# Editing a nanobody against MATA-HMG

The target, MATA-HMG from Gigaspora margarita (possibly one domain of the protein): MDKMDIKMPNISEIQKLDVEELARGRNKSLNAFFLYRKEYTKRVIASGMKIKMTELSKTAANSWKNESKKVKKAYAEVSMRVDDLLQKRRQEKKHTRLSMIQIRKRFHKNQNSSII

The starting nanobody: QVQLVESGGGLVQAGGSLRLSCAASGSILDVLVMGWYRQAPGKQREVVATSYSEDRTSYADSVKGRFTISRDNDKNTVDLQMNNLKPEDTADYYCRALIRLGPFGDGRYWGQGTQVTVSS

Predicted structure:
């Protein structure tokens, strides 16, 4: 248990977390704790330490409880920035899909006019 | 449990000003982020301004220099001062908040919206 003291990022490092990477492959932003646990897990894997997932989740939760309010707020801010990016991407996807539907409708309409 | 209530919307002439306010109430441990979003008829909802902390804010390019977001953590309120309003600012304005509910849980909330109409 004492061997699981993983060095976590400070405020400046948290603010520089890659929002694009955190959003990749997701429909919904992780909350502040889950972003913290994701970073915690990443650092445990990088350390080469073998640990069961249940033990990892428990140690990550305990580590989070001991973090300052400022650190917890920093992760919450990242969570909101990721969520805003995901919402923007969803709206852009809807826009592109609607444009392609209109192009297909115009093409289909022209084909039907030729046939008639 | 948590409610956001907007106020301050209305009809204003171009070049005029309005101040929107949003109050958070209910079972709140901490208000983490507050912001304003808007949606004009037939348009996508967009972020207008976000208060990440009292010292850190973000604005949409279209409102920079005209709008100012401010927050009162004692009252759990966020205001949007809108100056030099333009007809393209006409929209429903929504408050959004990220609120700590417990040691591991946060909630995201929307207000009901308040209409701003800017006439020529």
């Amino acid at each position: 248990m004492d061997k699981m003291d993983i060095k976590m990022p400070n405020i400046s490092e948290i603010q520089k977390l890659d929002v694009e990477e955190l959003a990749r492959g997701r429909n919904k932003s992780l909350n502040a704790f889950f972003l913290y646990r994701k970073e915690y897990t990443k650092r445990v894997i990088a350390s080469g330490m073998k640990i069961k997932m249940t033990e990892l989740s428990k140690t990550a939760a305990n580590s989070w409880k001991n973090e300052s309010k400022k650190v917890k707020k920093a992760y919450a801010e990242v969570s909101m920035r990721v969520d805003d990016l995901l919402q923007k991407r969803r709206q852009e996807k809807k826009h592109t899909r609607l444009s392609m539907i209109q192009i297909r409708k115009r093409f289909h309409k022209n084909q039907n006019s030729s046939i008639i | 449990q948590v409610q956001l209530v907007e106020s301050g919307g209305g009809l204003v002439q171009a070049g005029g000003s309005l101040r929107l306010s949003c109050a958070a109430s209910g079972s709140i441990l901490d208000v983490l982020v507050m912001g304003w979003y808007r949606q004009a008829p037939g348009k996508q909802r967009e972020v207008v301004a976000t208060s990440y902390s009292e010292d850190r804010t973000s604005y949409a390019d279209s409102v920079k220099g005209r709008f100012t977001i401010s927050r009162d953590n004692d009252k759990n309120t966020v205001d949007l001062q809108m100056n030099n309003l333009k007809p393209e600012d006409t929209a429903d304005y929504y408050c959004r908040a990220l609120i700590r509910l417990g040691p591991f849980g946060d909630g995201r909330y929307w207000g009901q919206g308040t209409q701003v109409t800017v006439s020529s």

The site was mostly helical. One target helix offered small and hydrophobic side chains (A76, M80) among charged ones (K72, K73, E77, R81, D83, D84). The nanobody's CDR loops lay against it, while framework residues reached target D84 and Q91. At the tip of CDR3, binder F104 nestled among target F33, A61, W64 and K65.

Nothing here was made or assayed, so all structures and binding effects are predictions. Residues are numbered sequentially along each chain, not by an antibody scheme. In each round, a script edited the best design so far, called the parent.

## Round 1: S53->V + R100->Y

S53->V + R100->Y was predicted to bind far worse. In the parent, binder S53 in CDR2 grazed target E77, and binder R100 in CDR3 brushed target A32, W64, K72 and A76. The variant could not be placed reliably, and such faint contacts did not explain the loss. Both edits were dropped.

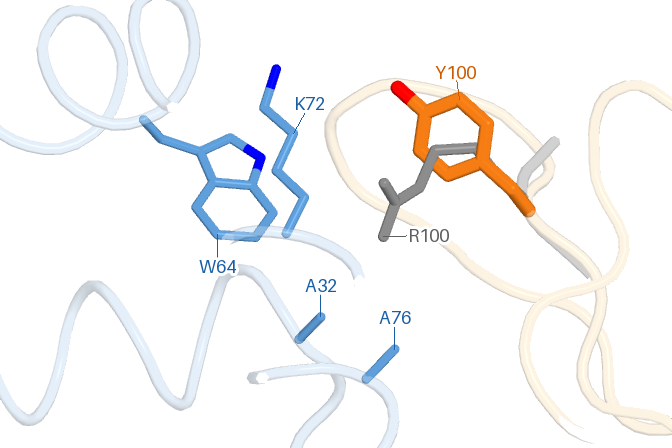
R100->Y near target A32, W64, K72 and A76, with the old side chain gray, the new one orange and target residues blue. Each close-up shows one of several predicted models, with close polar atoms joined by dashes; only those that persist from model to model count as bonds in the text.

## Round 2: Y52->W + L98->D

The calculation disfavored Y52->W + L98->D, and the parent stayed. Binder Y52 had rested against target E77 and R81, and binder L98 against target A76 and M80. The variant's position was uncertain. Burying aspartate on a hydrophobic patch was a plausible cost, although the bulkier tryptophan may also have contributed.

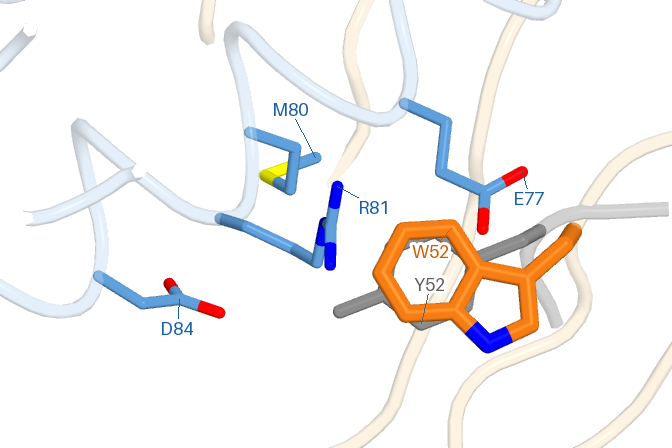
Y52->W with target E77, M80, R81 and D84.

## Round 3: R100->Y + F104->L + D106->A

These CDR3 edits, R100->Y + F104->L + D106->A, were expected to reduce affinity sharply and were discarded. No dependable binding geometry emerged. Binder R100 and D106 had only skimmed the target, whereas F104 had filled the niche beside target F33 and W64. Leucine may have been too small there, but R100->Y had also featured in round 1, so the cause remained open.

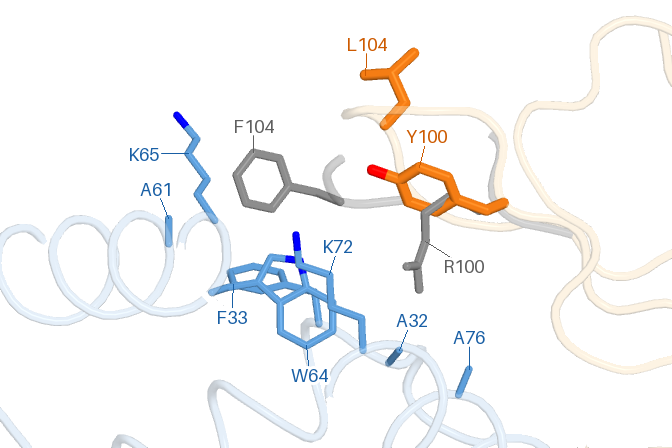
F104->L and R100->Y, laid onto the parent's pose, with target A32, F33, A61, W64, K65, K72 and A76.

## Round 4: P103->Y + G105->Y + D106->T

P103->Y + G105->Y + D106->T was predicted to destabilize the complex greatly. Binder P103 had made a backbone hydrogen bond to target W64, while G105 and D106 lay lightly against target N31. Proline and glycine often shape tight turns, so replacing both may have distorted the loop carrying F104. The variant had no trustworthy placement and was set aside.

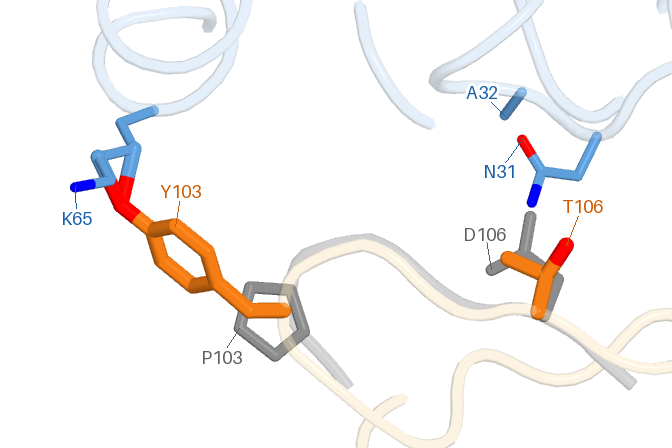
P103->Y and D106->T with target N31, A32 and K65.

## Round 5: R56->V

On its own, R56->V was predicted to bind much worse and was not kept. Binder R56 in CDR2 had formed a salt bridge with target E77. Short, uncharged valine could not supply that pairing, which may explain why the variant found no clear position on the target.

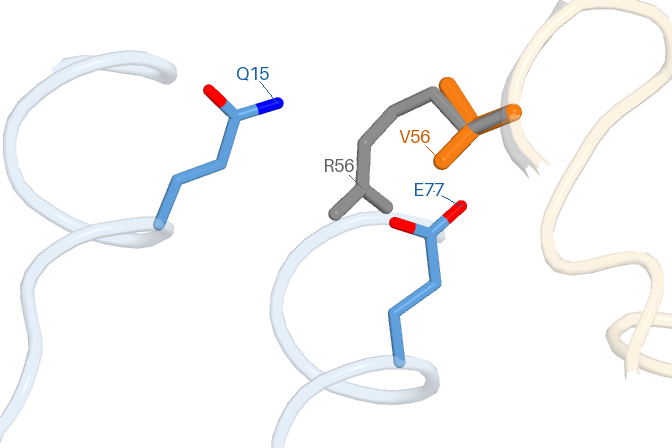
R56->V, laid onto the parent's pose, with target Q15 and E77.

## Round 6: R56->I

R56->I was strongly disfavored by the calculation, leaving the parent unchanged. Again the binding geometry was unresolved. A larger hydrophobic side chain fared like valine, suggesting that the binder needed arginine's reach and charge opposite target E77.

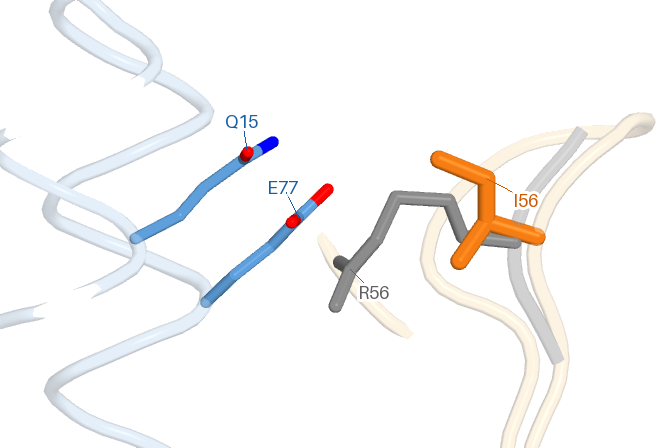
R56->I, laid onto the parent's pose, with target Q15 and E77.

## Round 7: R108->S

With R108->S, predicted affinity stayed about the same, and the parent was retained. Binder R108 in CDR3 had hydrogen bonded to target S79 and formed a salt bridge with target D83. Serine made no lasting contact, while binder Y37 gained packing against target M80. Salt bridges evidently differed in value, perhaps because binder R96 had also been paired with target D83.

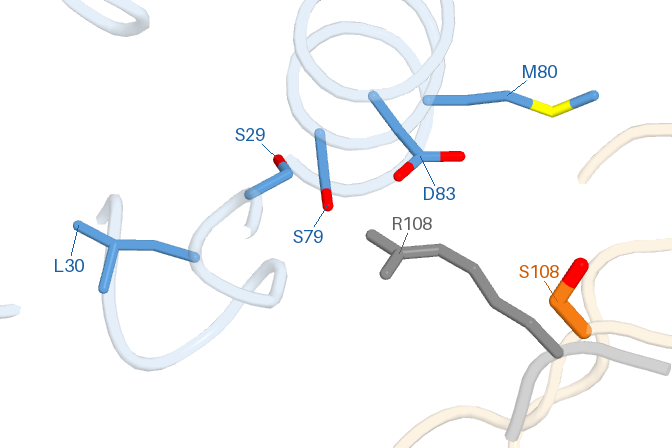
R108->S with target S29, L30, S79, M80 and D83.

## Round 8: D30->E + L32->I

The CDR1 pair D30->E + L32->I left expected affinity essentially unchanged and was not adopted. Binder D30 had hardly reached target K73, but the longer glutamate formed a salt bridge with it. Binder I32 kept leucine's contact with target A76 and added K73, and binder S53 gained hydrogen bonds to target E77. These additions brought no clear benefit, possibly because exposed polar groups were already well served by water.

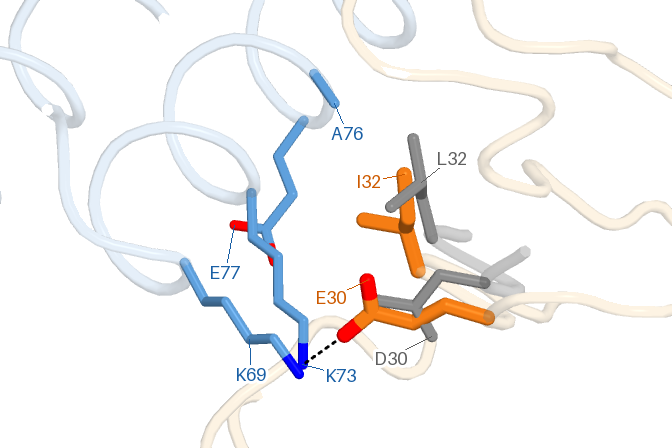
L32->I and D30->E with target K69, K73, A76 and E77.

## Round 9: L32->F

L32->F was expected to enhance affinity greatly, and it became the parent. Where leucine had met only target A76, the binder's new ring also lay against target K72 and K73. Lysine's long hydrocarbon stem can pack well against an aromatic face, a likely reason for the gain.

Elsewhere, binder D106 settled against target N31 and hydrogen bonded to the backbone of target A32. Binder R100 moved near the like-charged target K72.

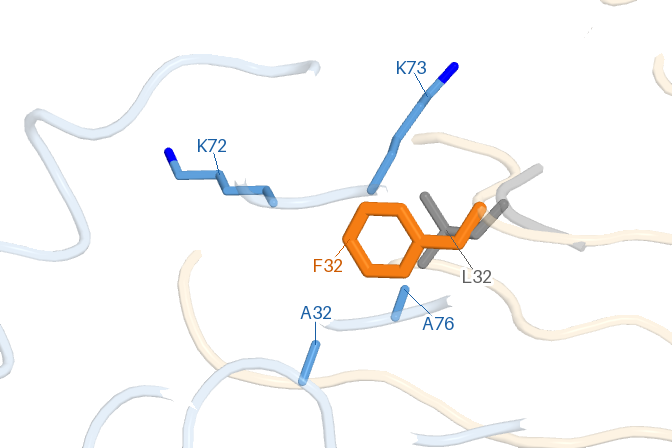
L32->F with target A32, K72, K73 and A76.

## Round 10: L29->F + Y52->F

The calculation favored L29->F + Y52->F, and both edits were carried forward. Binder position 29 in CDR1 made no steady target contact before or after. Binder Y52 had rested only on target E77 in this parent, whereas F52 also reached R81. Meanwhile, binder R96 lost a salt bridge to target D84. Removing the hydroxyl may have let the ring sit better, but an indirect effect of F29 could not be excluded.

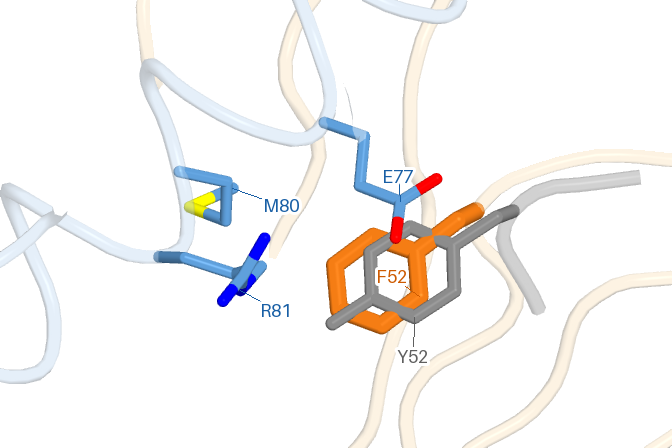
Y52->F with target E77, M80 and R81.

## Round 11: D106->E

D106->E was predicted to bind about as well as the parent, which stayed. Like aspartate, the binder's glutamate leaned on target N31 and hydrogen bonded to the backbone of target A32. This spot appeared to accept either length of acidic side chain.

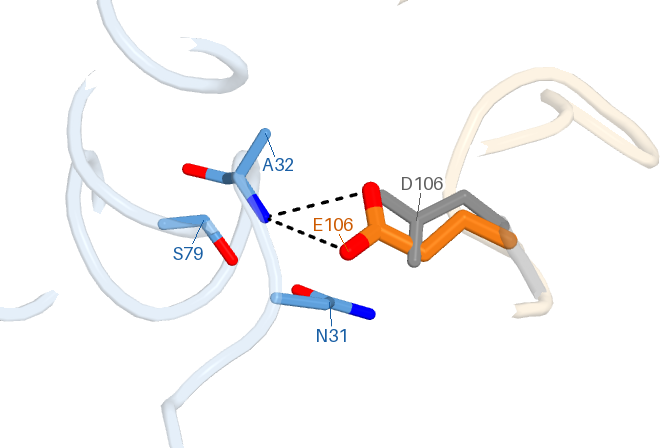
D106->E with target N31, A32 and S79.

## Round 12: L98->V

The edit L98->V was predicted to destabilize the complex and was rejected. Binder L98 had covered target A76, but the shorter valine touched M80 instead. Binder R96 regained its salt bridge to target D84, while binder R45 lost its backbone hydrogen bond to target Q91. Leucine's reach may have helped seat the whole nanobody.

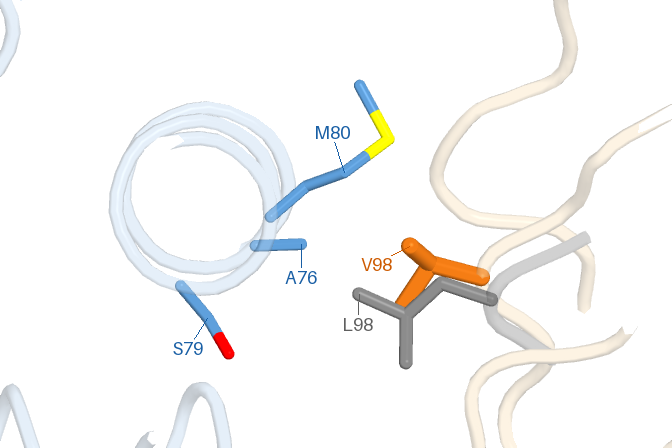
L98->V with target A76, S79 and M80.

## Round 13: F32->Y + G105->S + D106->E

F32->Y + G105->S + D106->E was predicted to bind better and became the new parent. Binder Y32 kept the ring against target K72, K73 and A76. Binder S105, like glycine, only grazed target N31, and E106 preserved aspartate's contacts. Binder R56 drew near the like-charged target R81.

The contacts did not explain the gain. D106->E alone had been neutral, hinting at the other edits or the combination.

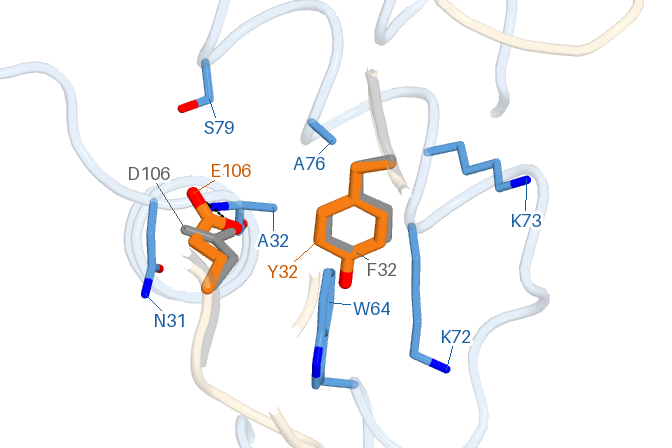
F32->Y and D106->E with target N31, A32, W64, K72, K73, A76 and S79.

## Round 14: F52->Y + R100->E

F52->Y + R100->E was expected to reduce affinity severely, so neither edit was kept. Binder F52 had spanned target E77, M80 and R81, and tyrosine lost M80. Binder R100 had lain against target K72 despite their like charges, yet glutamate made no steady contact there.

Binder D30 gained salt bridges to target K69 and K73, but binder Y32 lost target K72 and binder R56 lost target Q15. Packing may have mattered more than charge matching, though the two edits could not be separated.

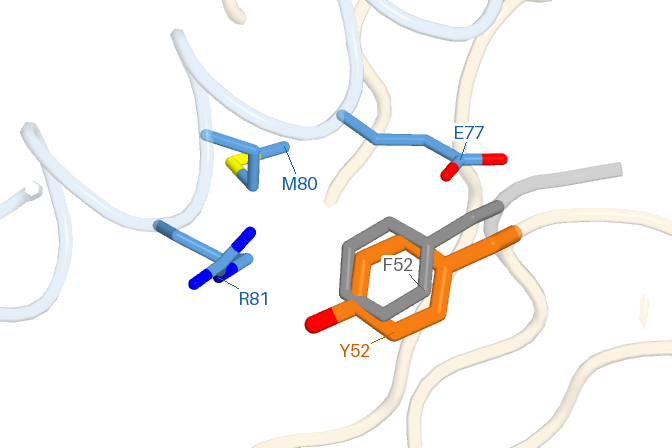
F52->Y with target E77, M80 and R81.

## Round 15: F52->V + A97->F

F52->V + A97->F was disfavored by the calculation and dropped. Binder V52 touched target K73 and E77, giving up the ring's contacts with M80 and R81. Binder position 97 in CDR3 had no stable target contact in either form. Binder L98 picked up target M80, but Q44 lost its hydrogen bond to target Q91 and R100 left target K72. Either the smaller valine or internal crowding by F97 could have shifted the binder.

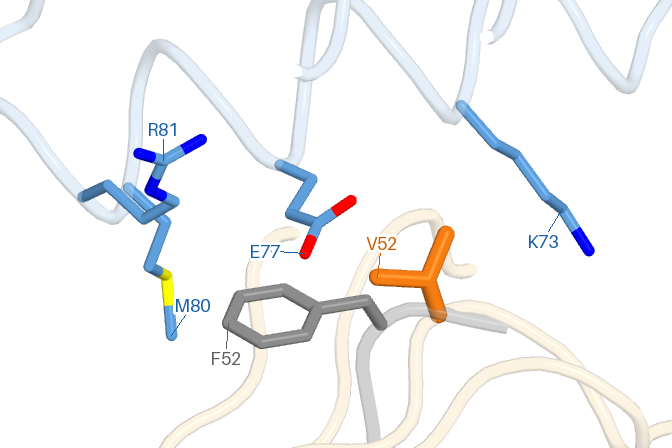
F52->V with target K73, E77, M80 and R81.

## Round 16: Y32->F + R96->N + L98->R

Y32->F + R96->N + L98->R was predicted to bind far worse, and the parent stood. The variant could not be positioned with confidence. Phenylalanine had already worked at binder position 32, so suspicion fell on the other edits. Asparagine could not reproduce binder R96's salt bridge to target D83, and arginine put a charge where binder L98 had covered target A76.

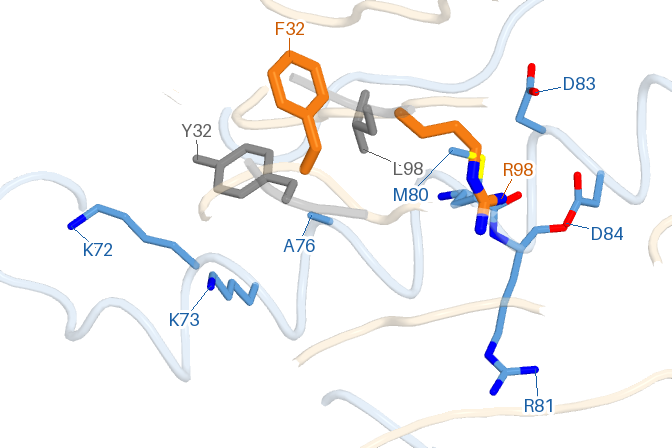
Y32->F and L98->R, laid onto the parent's pose, with target K72, K73, A76, M80, R81, D83 and D84.

## The final design

The best design came from round 13: QVQLVESGGGLVQAGGSLRLSCAASGSIFDVYVMGWYRQAPGKQREVVATSFSEDRTSYADSVKGRFTISRDNDKNTVDLQMNNLKPEDTADYYCRALIRLGPFSEGRYWGQGTQVTVSS

It carried L29->F + L32->Y + Y52->F + G105->S + D106->E. It was predicted to bind far better than the start, with a confidently modelled interface.

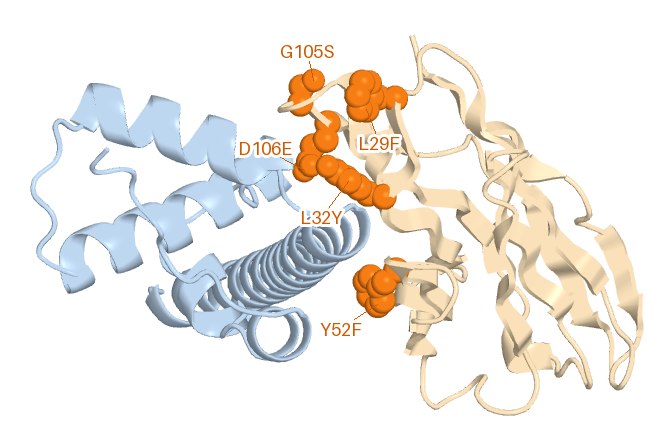
The final complex, with the target pale blue, the binder pale orange and side chains that differ from the start as orange spheres.

## What this target wants

The predictions favored an aromatic ring at binder position 32, spread across target K72, K73 and A76. They also supported arginine at 56 facing target E77, and leucine at 98 over target A76. Phenylalanine at 52, against target E77, M80 and R81, was the apparent preference, though never tested alone.

The best models kept binder P103 and F104 beside target W64, R96 opposite target D83, and R100 against target K72, but these positions were changed only in combinations. Binder Y37, Q44 and R45, never edited, held target D84 and Q91. Position 106 accepted either acid, and R108 appeared dispensable.

The calculations argued against valine or isoleucine at 56 and a shorter side chain at 98. Less directly, they discouraged charge at 98, replacing R100 and remodelling the CDR3 tip. Overall, they favored well-seated rings and a preserved R56 salt bridge over simply adding charge pairs.